# A nanobody against the strand edges of a gamma-butyrobetaine hydroxylase-like domain

An exposed β-strand offers backbone hydrogen bonds to almost any extended peptide, so a binder must draw its specificity from the side chains around them. On the gamma-butyrobetaine hydroxylase-like N-terminal domain-containing protein from Spirochaetia, that means accommodating aromatic, aliphatic, acidic and basic groups within a small area.

The target sequence is: MLETIPDQISFDEKNLHIRWKDGKECSYDLLRMRKMCPCAQCRGGHETTAKRVTGSIQEIQLRSFRKVGRYALSLLWSDGHDLGIYTYDSMRQSCDQGIPYTPAGEEG

The starting nanobody is: QVQLVESGGGMVQPGGSLRLSCAASGFGIGENENSWVRRAPGKGPEWVSTIFDDGDPISYADSVKGRFTISRDNAKNTLYLQMNSLKPEDTALYYCATEEYTTYYMEVHWGQGTQVTVSS

Predicted starting complex, target first:
């Protein structure tokens, strides 16, 4: 699906930028992405009802990204954290809905 | 300016073969990840095959494994797709793509495509 195929990815000090193959352009606040990291550790465990442990983070920088298959990005954060797998589906869905980045199965 | 121009498409009977070419200009094709992607009528894009900037690993969609072979010739700056044992289901517009990728930036460049039609 063109709408979940990224055509360009970049970032600056505050945002991750994705242009999708269908021409849609989306920007994602990096602090929000770090606070909403979808990994089990950041969610406070493997339970979907567990409380997040990232709420106290006030500042973050993105160091780099790495593709995970053809479906996601792994993000390396300035605090050394890199366990989150950020799916293109979730990123595109959040952008289409006009809400901040929200992992699948969660509410923004 | 980066350009990709596909050629080699056409009509062929089931069981036949075609070789697609993708001539690159404005960059060295051996320095990027290169892919073939196809779009059948009325369907979304389907990834076919990828060859990475170091030539390894090469990967294929399950639907084409054993029948299609991706390759490139860095001296001619050209990507190839050898398609054997063609089926009607392989009918599609075939695009080549090249991906500039670092841990800080990614951008994909696409050709305009070449049509492959497999019918009796």
């Amino acid at each position: 699906m063109l709408e979940t195929i990224p055509d360009q990815i970049s970032f600056d000090e505050k945002n991750l930028h994705i242009r999708w193959k269908d021409g849609k352009e989306c920007s994602y606040d990096l602090l929000r992405m770090r606070k909403m990291c979808p990994c089990a550790q950041c969610r406070g465990g493997h339970e979907t009802t567990a409380k997040r442990v990232t709420g106290s983070i006030q500042e973050i920088q993105l160091r780099s990204f790495r593709k995970v298959g053809r479906y996601a990005l792994s993000l390396l954060w300035s605090d050394g954290h890199d366990l989150g797998i950020y799916t293109y589906d979730s990123m595109r869905q959040s952008c289409d809905q006009g809400i901040p980045y929200t992992p699948a199965g969660e509410e923004g | 300016q980066v350009q990709l121009v596909e050629s080699g498409g056409g009509m062929v009977q089931p069981g036949g073969s075609l070789r697609l070419s993708c001539a690159a200009s404005g960059f060295g094709i051996g320095e990027n990840e290169n892919s073939w992607v196809r779009r059948a009528p009325g369907k979304g894009p389907e990834w076919v095959s990828t060859i990475f900037d170091d030539g390894d690993p090469i990967s294929y969609a399950d639907s084409v494994k054993g029948r299609f072979t991706i390759s490139r010739d860095n001296a001619k700056n050209t990507l190839y797709l050898q398609m054997n044992s063609l089926k009607p289901e392989d009918t599609a517009l075939y695009y080549c793509a090249t991906e500039e990728y670092t841990t800080y930036y990614m951008e994909v460049h696409w050709g305009q495509g070449t049509q492959v039609t497999v019918s009796s």

Residues are numbered sequentially along each chain, not by an antibody scheme. All structures and changes in binding described here come from computation, not experiment.

At the start, the binder's CDR3 makes backbone hydrogen bonds from T103, M106 and V108 to target F65, I9 and D7, respectively. Binder E33 and E99 form salt bridges with target K67, and the framework rests against the target's N-terminus. Each design is built from, and compared with, the best so far, called the incumbent. All substitutions are in the binder.

## CDR3 along the target strands

The first design is E99→D + T103→G + V108→T. E99 lies against target K67 and pairs with its charge, while T103 and V108 bond to the backbone of target F65 and D7. Computed binding is essentially unchanged, and the starting design stays. The salt bridge and both backbone bonds survive, plausibly because aspartate keeps the charge and the bonds need no side-chain atoms.

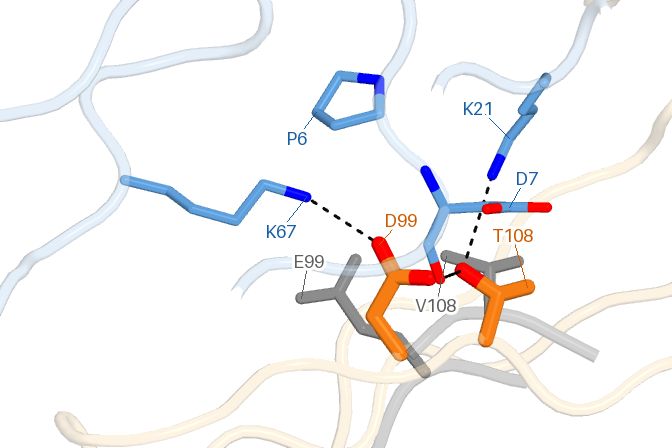
V108→T and E99→D near target D7, K21 and K67, with old side chains in gray, new ones in orange and target residues in blue. Each close-up shows one of several predicted models, with close polar atoms joined by dashes; the discussion ignores those that don't recur across predictions.

Y105→N replaces a tyrosine that hydrogen-bonds to target Q8 and lies over Q8 and S10. The modelled interaction gets much weaker. No reliable pose emerges, but the result suggests that a short amide cannot replace the ring's reach and broad surface on this strand.

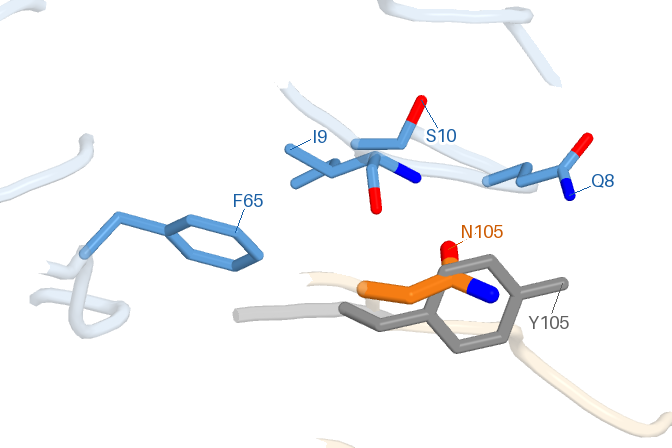
Y105→N beside target Q8, I9 and S10.

In T102→R + Y104→F, the outgoing threonine only grazes target F65, and the tyrosine rests on target F11. This design is less likely to bind, by the model, and is set aside. Its placement is uncertain, and the effects of the added arginine and the missing hydroxyl cannot be separated.

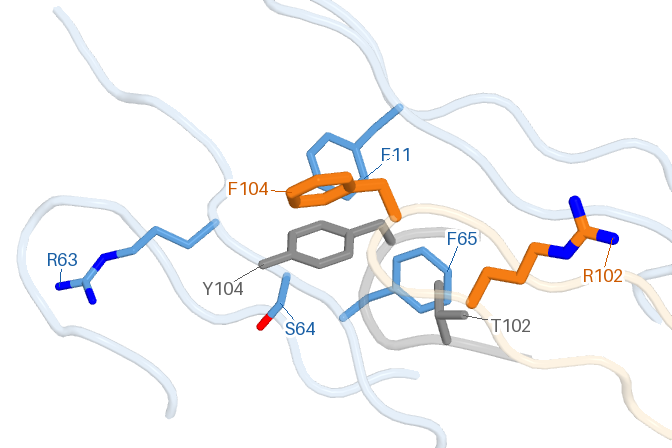
Y104→F and T102→R with target F11, R63, S64 and F65.

Y104→R alone exchanges the ring on target F11 for a long, cationic side chain. Computed binding goes up, and this design becomes the incumbent. Arginine keeps the F11 contact and adds a hydrogen bond to the backbone of target R63. It probably suits the site because it can lie along an aromatic ring while reaching a carbonyl beyond.

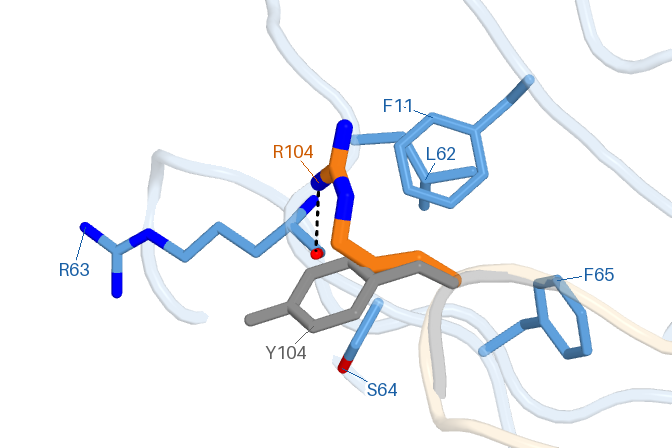
Y104→R among target F11, L62 and R63.

T102→I + Y105→L + V108→L alters a marginal contact with target F65, the tyrosine over target Q8 and S10, and the valine against target D7. The modelled interaction weakens sharply, leaving no dependable structure. Loss of the tyrosine is a reasonable suspect, given Y105→N, although the other substitutions may contribute.

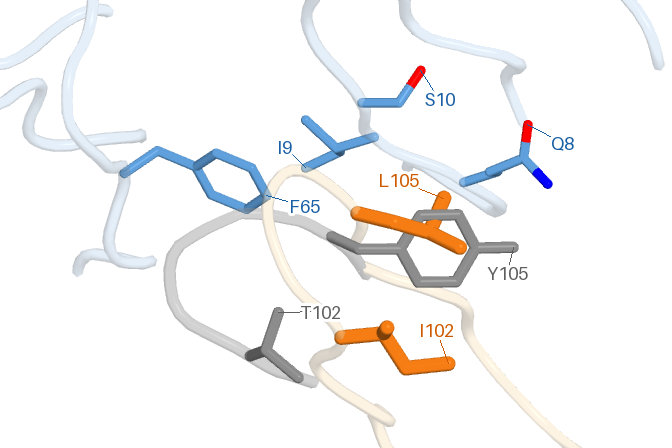
Y105→L and T102→I with target Q8, S10 and F65.

## Around target D7 and the neighbouring strands

V108→E puts an acid where valine touches target D7 and pairs with its backbone. Computed binding falls steeply. The model cannot place this variant with confidence, but local charge offers an explanation: with binder E107 next door, the substitution brings consecutive carboxylates close to an aspartate.

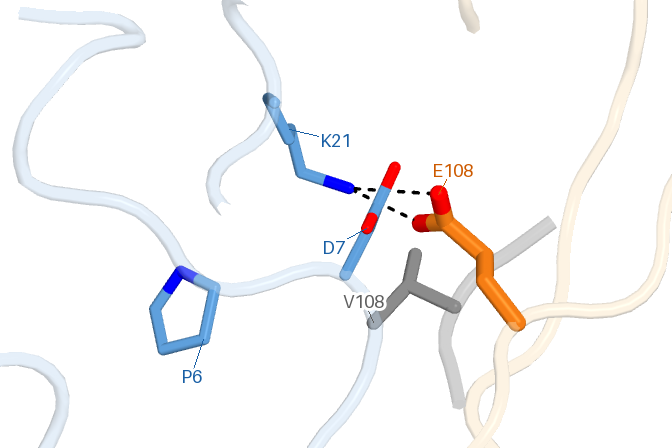
V108→E near target P6, D7 and K21.

T103→Q + V108→R lengthens the residues that pair with the backbone of target F65 and D7. The modelled interaction becomes much stronger, and both substitutions join R104 in the incumbent. The backbone bonds persist, and Q103 now lies against target S64. R108 adds a salt bridge with target D7 and a hydrogen bond to the backbone of target P6, while binder E107 loses its salt bridge to target R19. Complementing D7 probably helps, though neither substitution is tested alone.

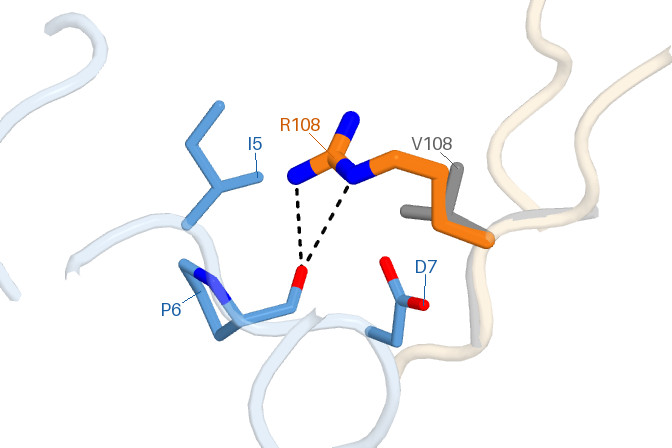
V108→R beside target I5, P6 and D7.

E99→Y + Q103→Y replaces the acid paired with target K67 and the glutamine against target S64. By the model, binding becomes far less likely. There is no trustworthy pose to inspect; tyrosine cannot preserve the salt bridge, and either ring may also be too bulky.

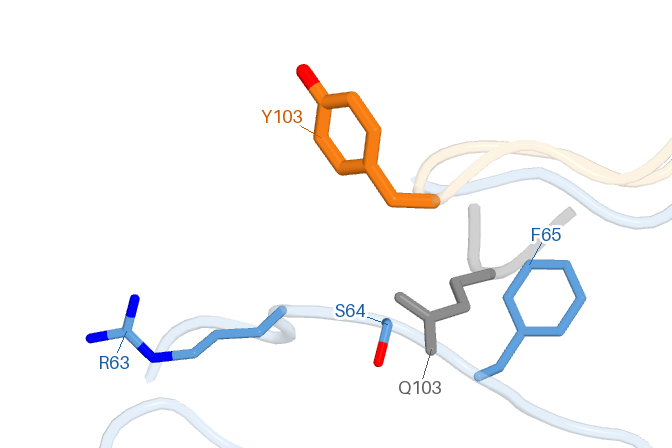
Q103→Y alongside target R63, S64 and F65.

T102→Q + R108→Y changes the threonine at the fringe of target F65 and the arginine engaging target P6 and D7. A large drop in computed binding follows, and the geometry is unresolved. Removing the cation that faces D7 is a plausible cause, but a cost from Q102 cannot be excluded.

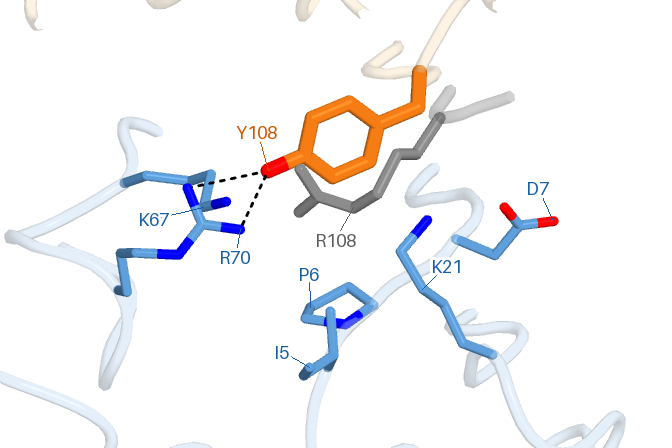
R108→Y with target P6, D7 and K21.

M106→L + E107→K + R108→E rewrites a continuous stretch. M106 touches target P6, D7, I9 and F65, E107 only brushes target D7 and Q8, and R108 holds the salt bridge to D7. Computed binding rises, and all three substitutions pass into the incumbent.

L106 keeps the backbone bond to target I9 and sits against target I9, F65 and K67. K107 takes over the D7 salt bridge and contacts target Q8, while E108 keeps its backbone pairing and meets target K21. The contrast with V108→E suggests that glutamate at 108 is acceptable once its neighbour supplies a cation for D7, although the share due to each substitution is unknown.

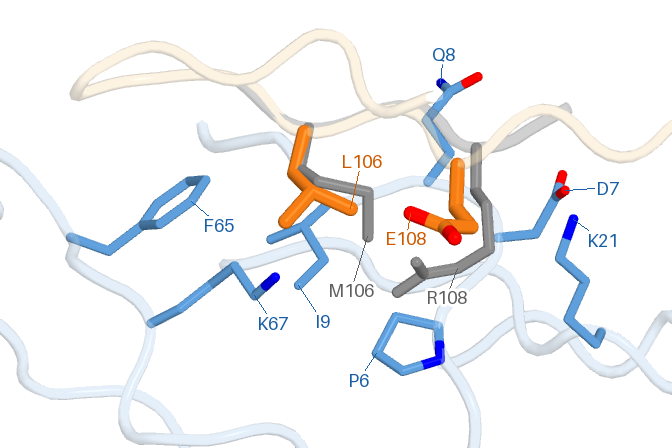
M106→L and R108→E among target D7, I9, K21, F65 and K67.

## The surface formed by target F11, F65 and K67

Q103→V + R104→V places short, branched residues where longer ones meet target S64 and F11. The modelled interaction is much weaker. Both valines retain those contacts, and the backbone bond to target F65 remains, so the local contacts do not explain the result. Farther away, the framework loses contacts with target L2 and I5, which may reflect poorer seating.

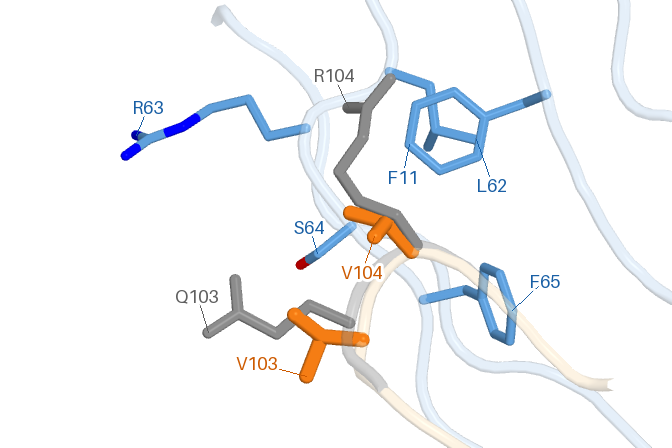
R104→V and Q103→V with target F11, S64 and F65.

E99→D + Y101→F + Y105→K shortens the acid paired with target K67 and replaces two tyrosines. Y101 lies across target F65, R66 and K67 and bonds to the K67 backbone, and Y105 covers target Q8. Computed binding goes down markedly, without a well-defined pose. Since D99 is tolerated in the first design, suspicion falls mainly on the tyrosine substitutions.

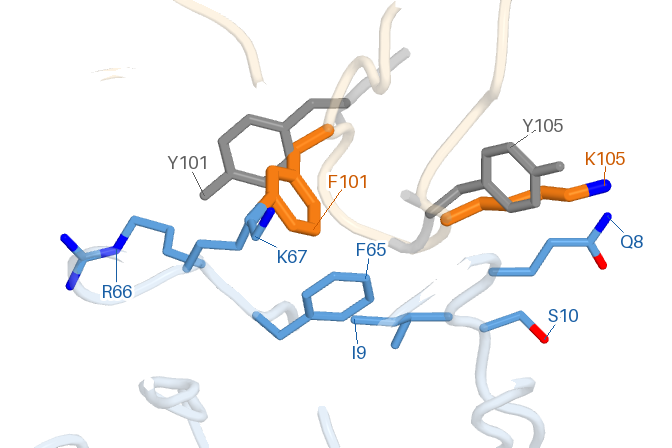
Y101→F and Y105→K near target Q8, S10, F65 and K67.

Y101→W + K107→R enlarges both the ring lying across target F65 to K67 and the cation paired with target D7. The model rates this design much less likely to bind. The pose shifts: W101 reaches target I9 and L73 but lacks the bond to the K67 backbone, R107 scarcely meets D7, and framework contacts with target L2 and I5 are lost. Keeping aromaticity and charge is apparently insufficient when the shapes change.

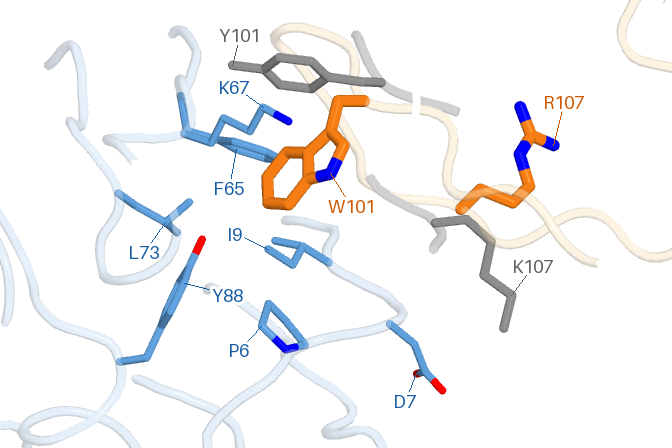
Y101→W and K107→R with target D7, I9, F65, K67 and L73.

E99→M + R104→N + Y105→N replaces the partners of target K67, F11 and Q8, respectively. The predicted interaction weakens greatly, and no convincing arrangement is found. Y105→N is already damaging alone in the starting design, and losing the salt bridge to K67 may compound it.

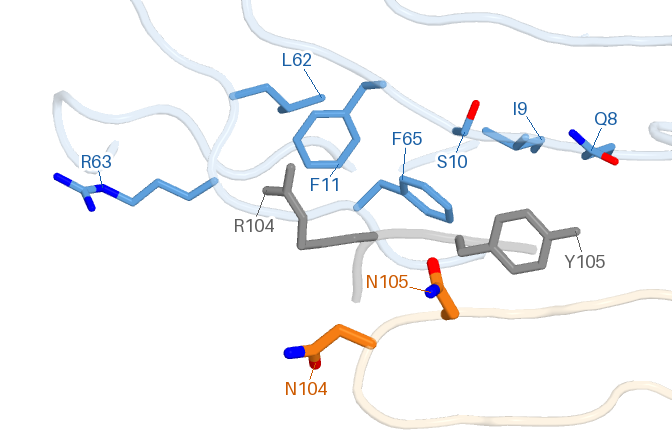
R104→N and Y105→N, laid onto the incumbent's pose, with target Q8, S10, F11 and R63.

T50→W + Y101→Q + R104→M involves CDR2, where T50 hydrogen-bonds to target R70, as well as the residues lying on target F65 to K67 and on F11. Computed binding is far lower. M104 still covers F11, but W50 and Q101 make only glancing contact with R70 and F65. The lost hydrogen bonds and aromatic packing could together account for the decline.

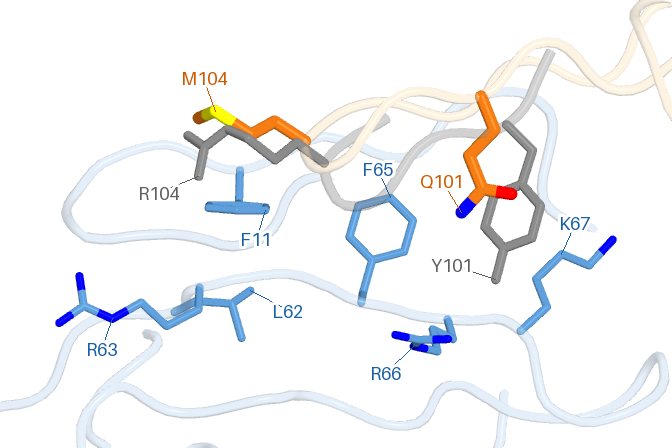
R104→M and Y101→Q beside target F11, F65, R66 and K67.

E33→G + T50→E + E99→K changes a CDR1 acid now marginal to target K67, the threonine bonded to target R70, and the acid paired with K67. Binding is much less likely, according to the model. In a displaced pose, G33 has no persistent contact and E50 does not pair with R70. K99 bonds to the backbone of target P6 but lies near the like charge of target K21. The reversed charge seems ill suited to this lysine-bearing surface, though it is not tested alone.

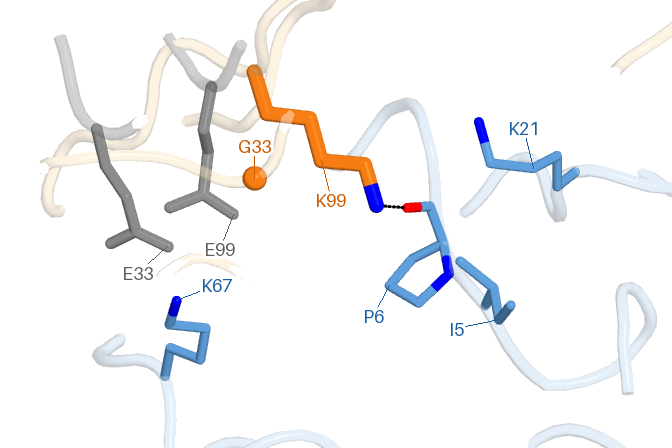
E99→K and E33→G with target P6, K21 and K67.

## The target strand from D7 to S10

E99→D + Y105→T + K107→R alters the salt-bridge partners of target K67 and D7 and the ring over target Q8. The modelled interaction gets far weaker, and its contacts cannot be assigned reliably. Every design lacking Y105 fares similarly, but R107 also appears in another much weaker design, so the cause may be shared.

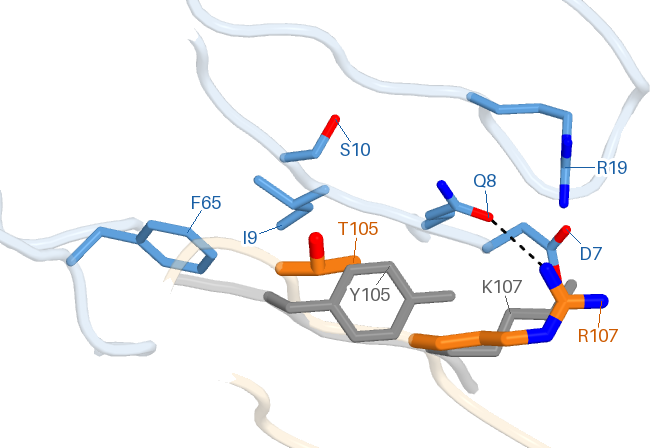
Y105→T and K107→R near target D7, Q8, S10 and R19.

L106→V trims the leucine that bonds to the backbone of target I9 and nestles against target I9, F65 and K67. Computed binding drops heavily. With no secure pose the reason is an inference: methionine and leucine both serve here, and the shorter, β-branched valine probably cannot span I9 and F65.

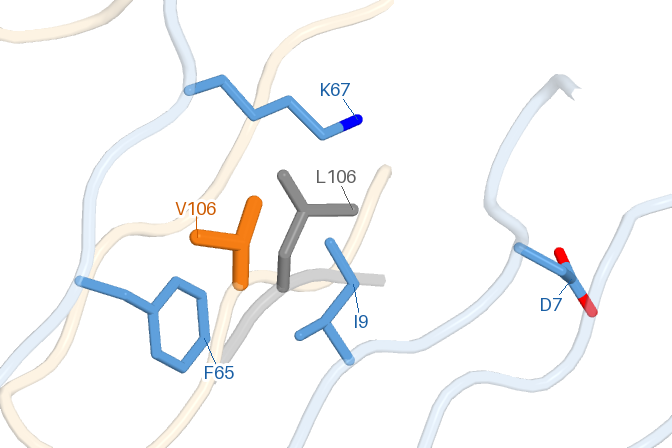
L106→V among target D7, I9, F65 and K67.

## The interface as a whole

The best design carries T103→Q + Y104→R + M106→L + E107→K + V108→E. Its interface is modelled with confidence, and its predicted binding is far stronger than that of the starting nanobody.

Its sequence is: QVQLVESGGGMVQPGGSLRLSCAASGFGIGENENSWVRRAPGKGPEWVSTIFDDGDPISYADSVKGRFTISRDNAKNTLYLQMNSLKPEDTALYYCATEEYTQRYLKEHWGQGTQVTVSS

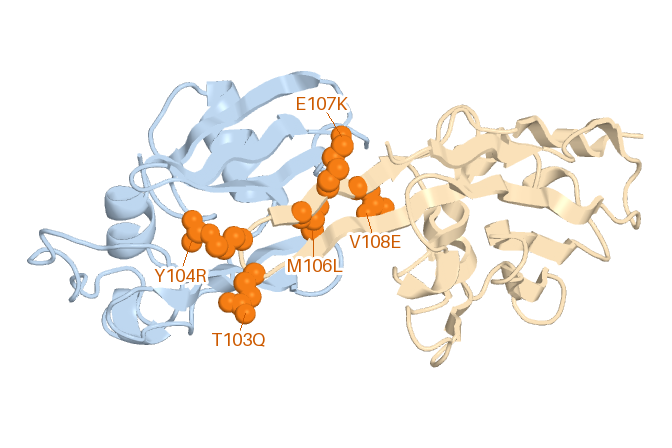
The whole final complex, with the target in pale blue, the binder in pale orange and side chains that differ from the start as orange spheres.

The predictions favor a CDR3 whose positions 103, 106 and 108 pair with the backbone of target F65, I9 and D7, supported by binder T50 at target R70 and by the framework at target L2 and I5. Along that loop they favor tyrosine at 101 across target F65 to K67, tyrosine at 105 over target Q8, and leucine or methionine at 106. Arginine is preferred at 104 against target F11, and glutamine at 103 fits beside target S64. The favored charges are an acid at 99 for target K67 and a cation for target D7, either lysine at 107 or arginine at 108.

The predictions argue most directly against shrinking Y105 or L106 and against placing acids at both 107 and 108. On the less direct evidence of combined substitutions, they also disfavor replacing Y101, removing the acid at 99, and using short side chains at 104 or arginine at 107.